# A nanobody against an LRR and PYD domains-containing 14-like protein

Target, from Clupeocephala (possibly a single domain): MVLGCDKSLLLQFLAHVRPEEAESLSGALGEELDLSQTQLDPQVCRGLVLILEYCEGLTELDLSQCRLTDHNLDLLLPNLHKVQNIDFSGNNITDAGAQKIHSIVTRNSNIKTVRLFNNRIESREIFSTDPRFEIC

Starting nanobody: EVQLLESGGGLVQPGGSLRLSCAASGRTFGLFAMAWFRQAPGKERELVSEIFDTGTTLYADSVKGRFTISRDNSKNTLYLQMNSLKPEDTAVYYCNALRATPTSVYDYWGQGTLVTVSS

The predicted pose of the binder on its target:
């Protein structure tokens, strides 16, 4: 059950991105939204921002293996701080995208962990001083 | 080095508006993620809004819909348009410039401008 979430909005979103699983996922949604292996084009990214705005009970967001690029990631930035734990592993994020994620995490204490394994991040030195980043 | 100077603070009645400005020195303004923070008496400094080099914005829930952050890179200036002001918006507002490079984090702060919302 998603606390503080309009179930109609969530179902509409899930029907778009996971049509065969939408009813099951919307009915069973707790604190975690697992969108792993879902292709996040710009329309889906904008929809997810709305989900994060109106689904106050979500604390965990799995965006692993979503073909995210720095461009698509930029569309998600507005509401990322509303969740505590975010998995970006297995995407196509480069140093530029990672630096924006670093900025959001640095400025938002609500965020507890961010996973960035298996991306295209070559320079990891700035992440070593904040244990919330899991990148190596 | 970047120097930041806020202006535009003052006394305003509830429901009123103010526009804050932050003038930045230096040619690299466009590379920074710019932000406004505020600190009310006896409270910790909190993020109000952030604007990235791409123009993407982020707002604290308490100000969403009432405040608008913007930047003008040709003038090296960050703005905060504050509408529908409430007594709880009373604080010192700080301009912040943050840039993470591969090897270094640059984090610069202004000295703040006071906003008082009082009937």
């Amino acid at each position: 059950m998603v606390l503080g979430c309009d179930k109609s909005l969530l179902l509409q979103f899930l029907a778009h991105v996971r049509p065969e699983e939408a009813e099951s996922l919307s009915g069973a949604l707790g604190e975690e939204l697992d969108l792993s292996q879902t292709q996040l084009d710009p329309q889906v990214c904008r929809g997810l921002v709305l989900i994060l705005e109106y689904c106050e009970g979500l604390t965990e967001l799995d965006l692993s293996q979503c073909r995210l690029t720095d461009h698509n990631l930029d569309l998600l930035l507005p509401n990322l701080h509303k969740v505590q734990n975010i998995d970006f592993s297995g995407n196509n994020i480069t140093d530029a995208g990672a630096q924006k994620i670093h900025s959001i995490v640095t400025r938002n204490s609500n965020i507890k962990t961010v996973r960035l394994f298996n991306n295209r991040i070559e320079s990891r030195e700035i992440f070593s001083t904040d244990p919330r980043f899991e990148i190596c | 080095e970047v120097q930041l100077l806020e202006s535009g603070g003052g006394l305003v009645q509830p429901g009123g508006s103010l526009r804050l400005s932050c003038a930045a020195s230096g040619r690299t303004f466009g590379l920074f993620a710019m932000a406004w923070f505020r600190q009310a008496p006896g409270k910790e400094r909190e993020l109000v809004s952030e604007i990235f080099d791409t123009g993407t914005t982020l707002y604290a829930d308490s100000v969403k819909g009432r405040f608008t952050i913007s930047r003008d890179n040709s003038k090296n200036t960050l703005y905060l348009q504050m509408n529908s002001l409430k007594p709880e918006d009373t604080a010192v507002y700080y301009c912040n410039a943050l840039r993470a490079t591969p090897t270094s984090v640059y984090d610069y702060w202004g000295q703040g401008t006071l906003v008082t919302v009082s009937s």

Both chains are numbered sequentially, without an antibody numbering scheme. The site is mostly helical. Target Arg107 lies against the nanobody's Ala35 and Phe37, forms a salt bridge with its Glu50, and hydrogen bonds to its Asn96 and Ala33 backbone. CDR2 covers target Asp74, Leu77, Pro78 and Lys100, while CDR3 runs from target Gln99 toward Ile126.

Every structure and outcome here is computed, and none is confirmed by experiment. Each trial mutates the incumbent, the best nanobody so far, and is compared with it.

## Trial 1: Thr54Asp, Thr56Ser, Thr101Asp, Thr103Tyr

Aspartate in place of Thr54, serine in place of Thr56, aspartate in place of Thr101 and tyrosine in place of Thr103 are together predicted to be very damaging. The variant cannot be placed reliably. Both CDR2 threonines originally hydrogen bond to target Asp74, which an aspartate might repel; the CDR3 pair only grazes the target.

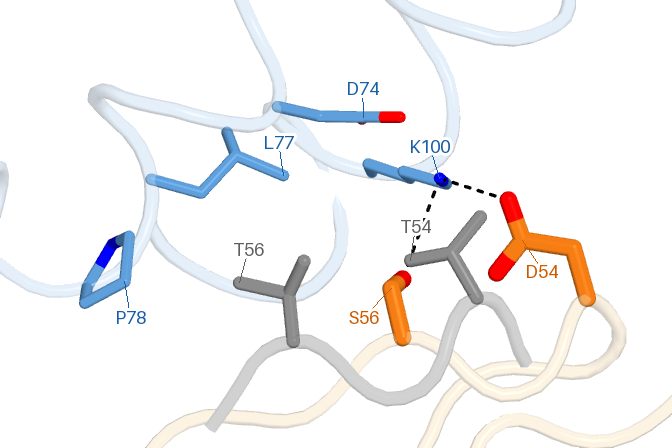
Thr56Ser and Thr54Asp near target Asp74, Leu77 and Pro78, with old side chains gray, new ones orange and target residues blue. Each close-up shows one of several predicted models, with close polar atoms joined by dashes; a bond that most other predictions lack is treated as absent in the text.

## Trial 2: Asp53Glu, Pro102Ala

With glutamate in place of Asp53 and alanine in place of Pro102, predicted affinity decreases, and the pose becomes uncertain. In the incumbent, CDR2's Asp53 pairs with target Lys100, and CDR3's Pro102 rests on target Ser123. Glutamate keeps the charge, but its extra length may spoil the salt bridge.

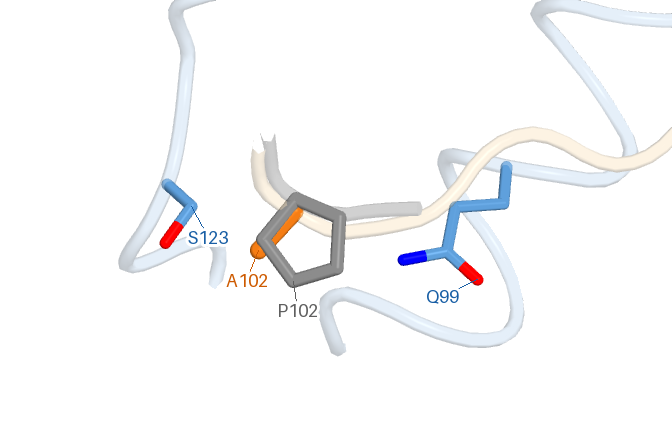
Pro102Ala beside target Gln99 and Ser123.

## Trial 3: Glu50Ser, Thr56Trp, Leu58Met, Val105Thr

Serine in place of Glu50, tryptophan in place of Thr56, methionine in place of Leu58 and threonine in place of Val105 are predicted to be very harmful. No dependable pose emerges. Serine cannot reproduce Glu50's salt bridge to target Arg107, and tryptophan may crowd target Leu77 and Pro78. Threonine also adds polarity where CDR3 meets target His102 and Ile126.

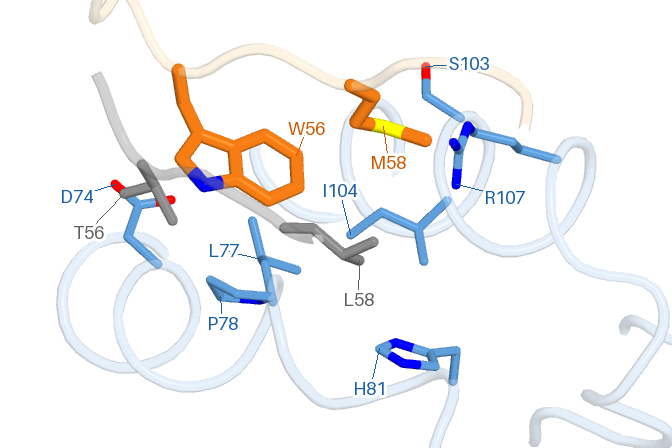
Thr56Trp and Leu58Met near target Asp74, Leu77, Pro78 and His81.

## Trial 4: Phe52Tyr, Leu58Ile

Predicted affinity increases with tyrosine in place of Phe52 and isoleucine in place of Leu58, both in CDR2. The ring stays against target Lys100 and Ile104 but leaves Leu77, which Ile58 now contacts instead of target Pro78 and His81. Hydrogen bonds from Glu50 to target Ser103 and from Thr54 to target Asp74 disappear. A better hydrophobic fit may outweigh them, though the contacts alone do not explain the gain. This variant becomes the incumbent.

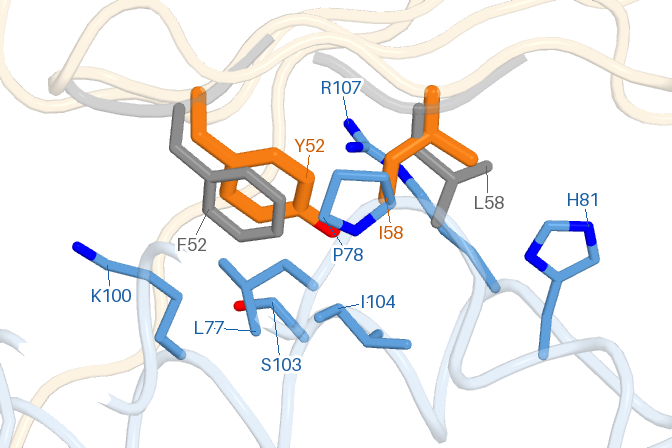
Phe52Tyr and Leu58Ile among target Leu77, Pro78, His81, Lys100 and Ile104.

## Trial 5: Thr56Val, Pro102Thr

Valine in place of Thr56 and threonine in place of Pro102 sharply decrease predicted affinity. Valine, similar in shape but lacking a hydroxyl, keeps target Pro78 and loses Leu77. The incumbent's Pro102 sits against target Gln99, whereas threonine finds no stable partner. CDR1's Ala33 and Ala35 also lose target Arg107, suggesting a wider shift.

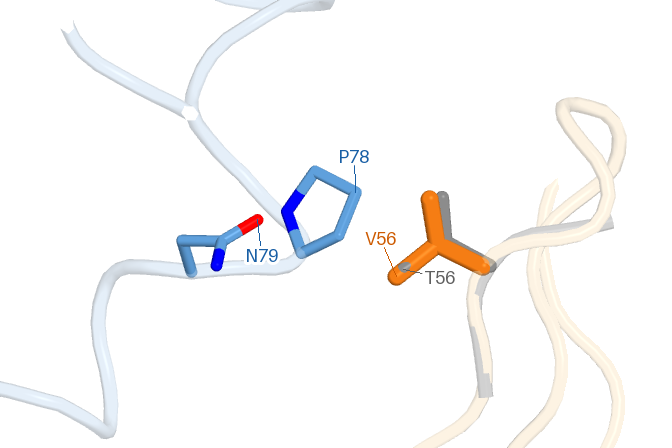
Thr56Val near target Pro78 and Asn79, with the old binder laid onto the new pose.

## Trial 6: Ile58Leu, Pro102Gly, Thr103Lys, Ser104Arg

Leucine in place of Ile58, glycine in place of Pro102, lysine in place of Thr103 and arginine in place of Ser104 are predicted to be highly damaging. Leucine trades target Leu77 for Pro78. In CDR3, close contacts with target Gln99 and Glu125 fade to glancing ones, and neither new positive charge forms a salt bridge. Glycine may leave the loop too flexible.

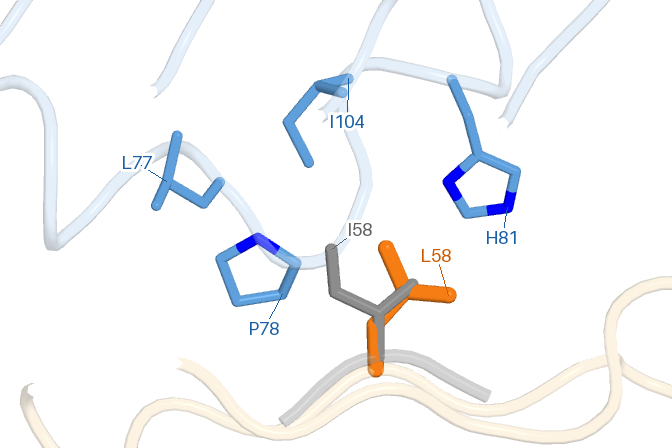
Ile58Leu near target Leu77, Pro78, His81 and Ile104.

## Trial 7: Pro102Tyr, Ser104Glu

A large decrease in predicted affinity follows from tyrosine in place of Pro102 and glutamate in place of Ser104. The binding geometry is unresolved. Tyrosine may be too bulky for proline's spot against target Gln99, while glutamate puts a charge where serine only brushes hydrophobic target Ile126.

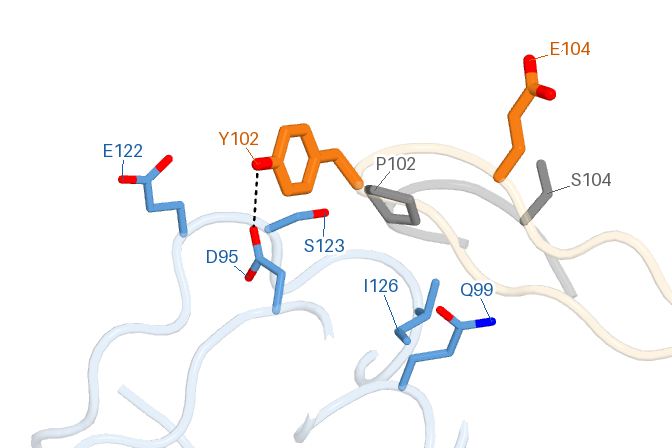
Pro102Tyr and Ser104Glu near target Gln99, Ser123 and Ile126.

## Trial 8: Leu98Tyr, Thr103Ser

Tyrosine in place of Leu98 and serine in place of Thr103 are predicted to be strongly harmful, leaving no trustworthy pose. CDR3's Leu98 nestles against target Ser103, Thr106 and Arg107, where a rigid ring may not fit. Serine also removes a methyl group from the residue touching target Glu125.

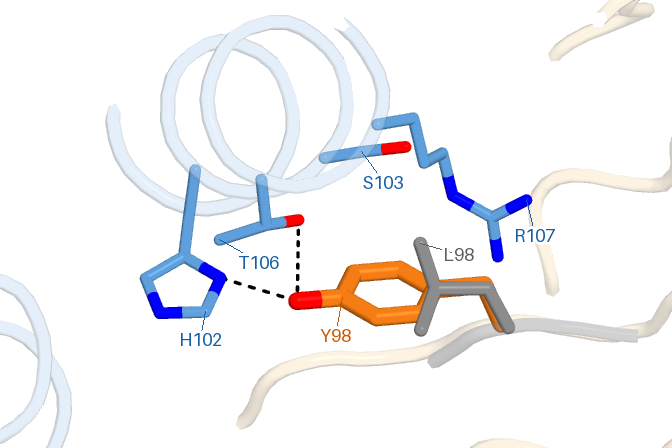
Leu98Tyr against target His102, Ser103, Thr106 and Arg107.

## Trial 9: Ala35Gly, Thr56Val

Predicted affinity decreases steeply with glycine in place of Ala35 and valine in place of Thr56. The new contacts cannot be determined. Glycine removes the methyl lying against target Arg107, and valine again replaces the threonine beside target Leu77 and Pro78. Its presence in trial 5 as well makes valine suspect, without proving it responsible.

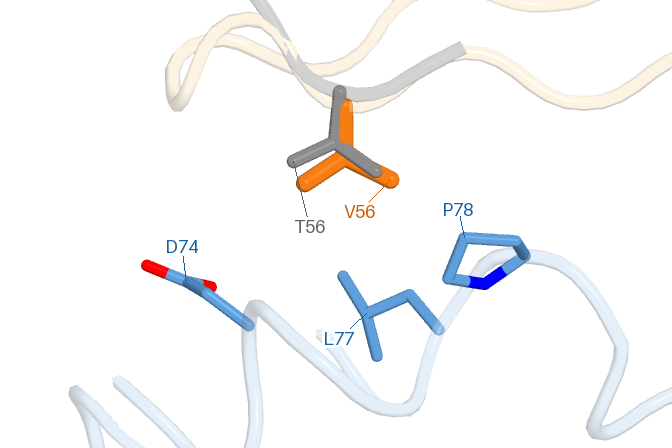
Thr56Val near target Asp74, Leu77 and Pro78, with the variant laid onto the earlier design's pose.

## Trial 10: Ala35Asp, Ala100Leu

Aspartate in place of Ala35 and leucine in place of Ala100 are predicted to be severely damaging, and no clear arrangement results. These alanines touch target Arg107 and Gln99, respectively. Aspartate could in principle attract the arginine, but Glu50 already supplies that charge, and either larger side chain may lack room.

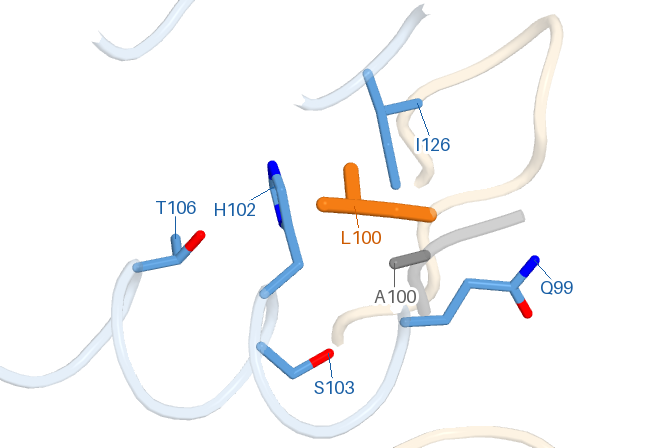
Ala100Leu near target Gln99, His102 and Ser103, with the variant laid onto the earlier design's pose.

## Trial 11: Ala35Met, Tyr59Trp

Methionine in place of Ala35 and tryptophan in place of Tyr59 greatly decrease predicted affinity. The complex is again poorly defined. CDR2's Tyr59 only skims target His81, so methionine crowding target Arg107 is a plausible cause, although tryptophan could disturb the nanobody itself.

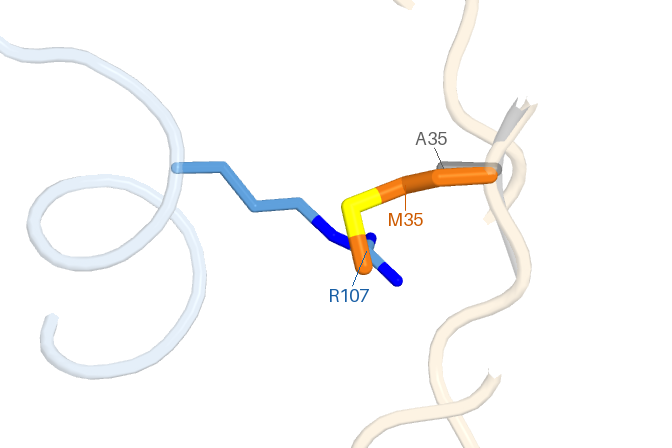
Ala35Met beside target Arg107, with the variant laid onto the earlier design's pose.

## Trial 12: Leu98Met, Ala100Pro, Pro102Ala, Thr103His

Methionine in place of Leu98, proline in place of Ala100, alanine in place of Pro102 and histidine in place of Thr103 are predicted to be advantageous. Methionine keeps leucine's partners. Pro100 extends its contact from target Gln99 to His102 and Ser103, and may stiffen CDR3 as Ala102 loosens its hold. His103 adds a hydrogen bond to target Glu125.

Elsewhere, Tyr52 reaches target Ser103 and Thr54 regains target Asp74, while Ala35 loses target Arg107. Alanine at binder position 102, also present in trial 2, is evidently tolerated in this context. All four mutations pass into the new incumbent.

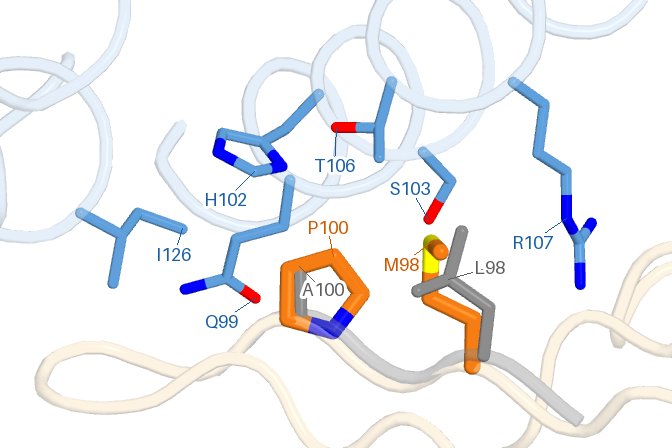
Leu98Met and Ala100Pro along target Gln99, His102, Ser103, Thr106 and Arg107.

## Trial 13: Asp53Glu, Ile58Leu, Asn96Ala, Pro100Ala

With glutamate in place of Asp53, leucine in place of Ile58, alanine in place of Asn96 and alanine in place of Pro100, predicted affinity decreases greatly. No credible pose is found. The set reverses two retained mutations, lengthens the partner of target Lys100 and removes the amide that hydrogen bonds to target Arg107. Any of these could contribute.

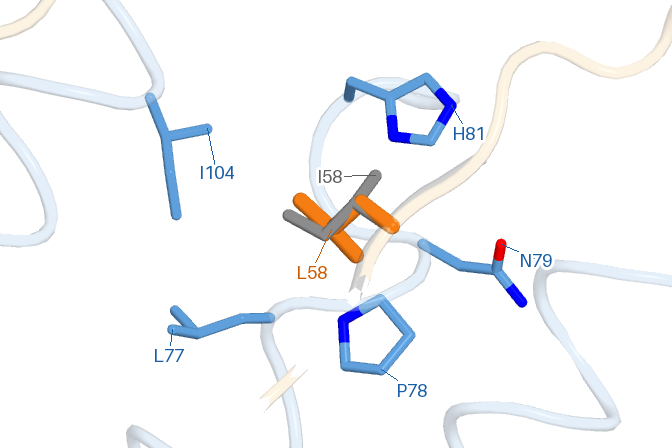
Ile58Leu near target Leu77, Pro78 and His81, with the variant laid onto the earlier design's pose.

## Trial 14: Asn96Tyr, Thr101Ile

Tyrosine in place of Asn96 and isoleucine in place of Thr101, both in CDR3, are predicted to be very harmful. The nanobody's placement is uncertain. Thr101 makes only faint contact with target Gln99 and Ile126, so disruption of Asn96's hydrogen bond to target Arg107 seems the likelier cause.

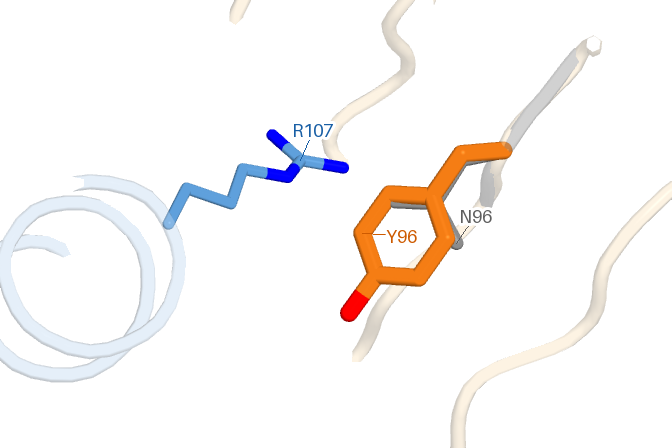
Asn96Tyr beside target Arg107, with the variant laid onto the earlier design's pose.

## Trial 15: Thr56Ser, Ile58Tyr

Serine in place of Thr56 and tyrosine in place of Ile58 bring a large decrease in predicted affinity, without a reliable pose. Both original side chains cover target Leu77 and Pro78. Serine keeps a hydroxyl for target Asp74 but loses a methyl, and a flat ring may suit this patch less well than isoleucine.

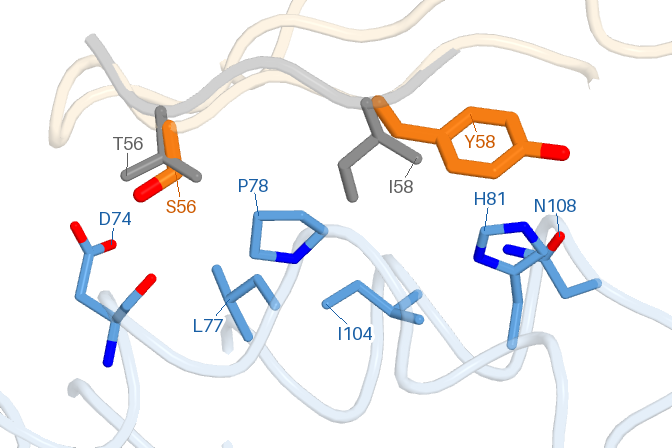
Ile58Tyr and Thr56Ser near target Asp74, Leu77 and Pro78, with the variant laid onto the earlier design's pose.

## The resulting design

The best design comes from trial 12 and carries Tyr52, Ile58, Met98, Pro100, Ala102 and His103. Its predicted affinity is far above the start's, with moderate confidence in the modelled interface.

Final nanobody: EVQLLESGGGLVQPGGSLRLSCAASGRTFGLFAMAWFRQAPGKERELVSEIYDTGTTIYADSVKGRFTISRDNSKNTLYLQMNSLKPEDTAVYYCNAMRPTAHSVYDYWGQGTLVTVSS

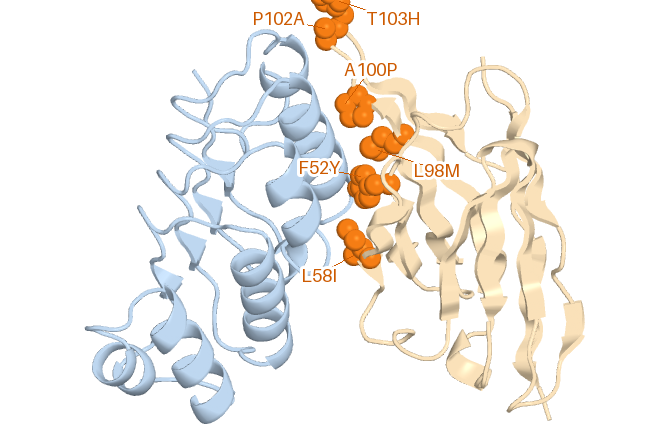
The whole final complex, with the target pale blue, the binder pale orange and side chains that differ from the start as orange spheres.

## What this target wants

No mutation is tested alone, so these preferences are inferences. The predictions favor enclosing target Arg107 with the binder's acidic Glu50, the amide of Asn96, the Ala33 backbone, aromatic Phe37 and flexible Met98, with alanine left at binder position 35.

In CDR2, they favor Tyr52 against target Lys100 and Ile104, a short acid at 53 for the same lysine, threonines at 54 and 56 for target Asp74, and branched Ile58 over target Leu77 and Pro78. In CDR3, they favor compact Pro100 against the target's Gln99 to Ser103 stretch, small Ala102, His103 for target Glu125, and hydrophobic Val105 by target Ile126. Framework Asp61 and Lys64 retain salt bridges to target Lys82 and Glu53, respectively.

The predictions argue against large aromatics at binder positions 56, 58, 96, 98 and 102, and against new charges at the CDR3 tip. Even conservative replacements of the binder's Asp53 and Thr56 appear only in variants with lower predicted affinity.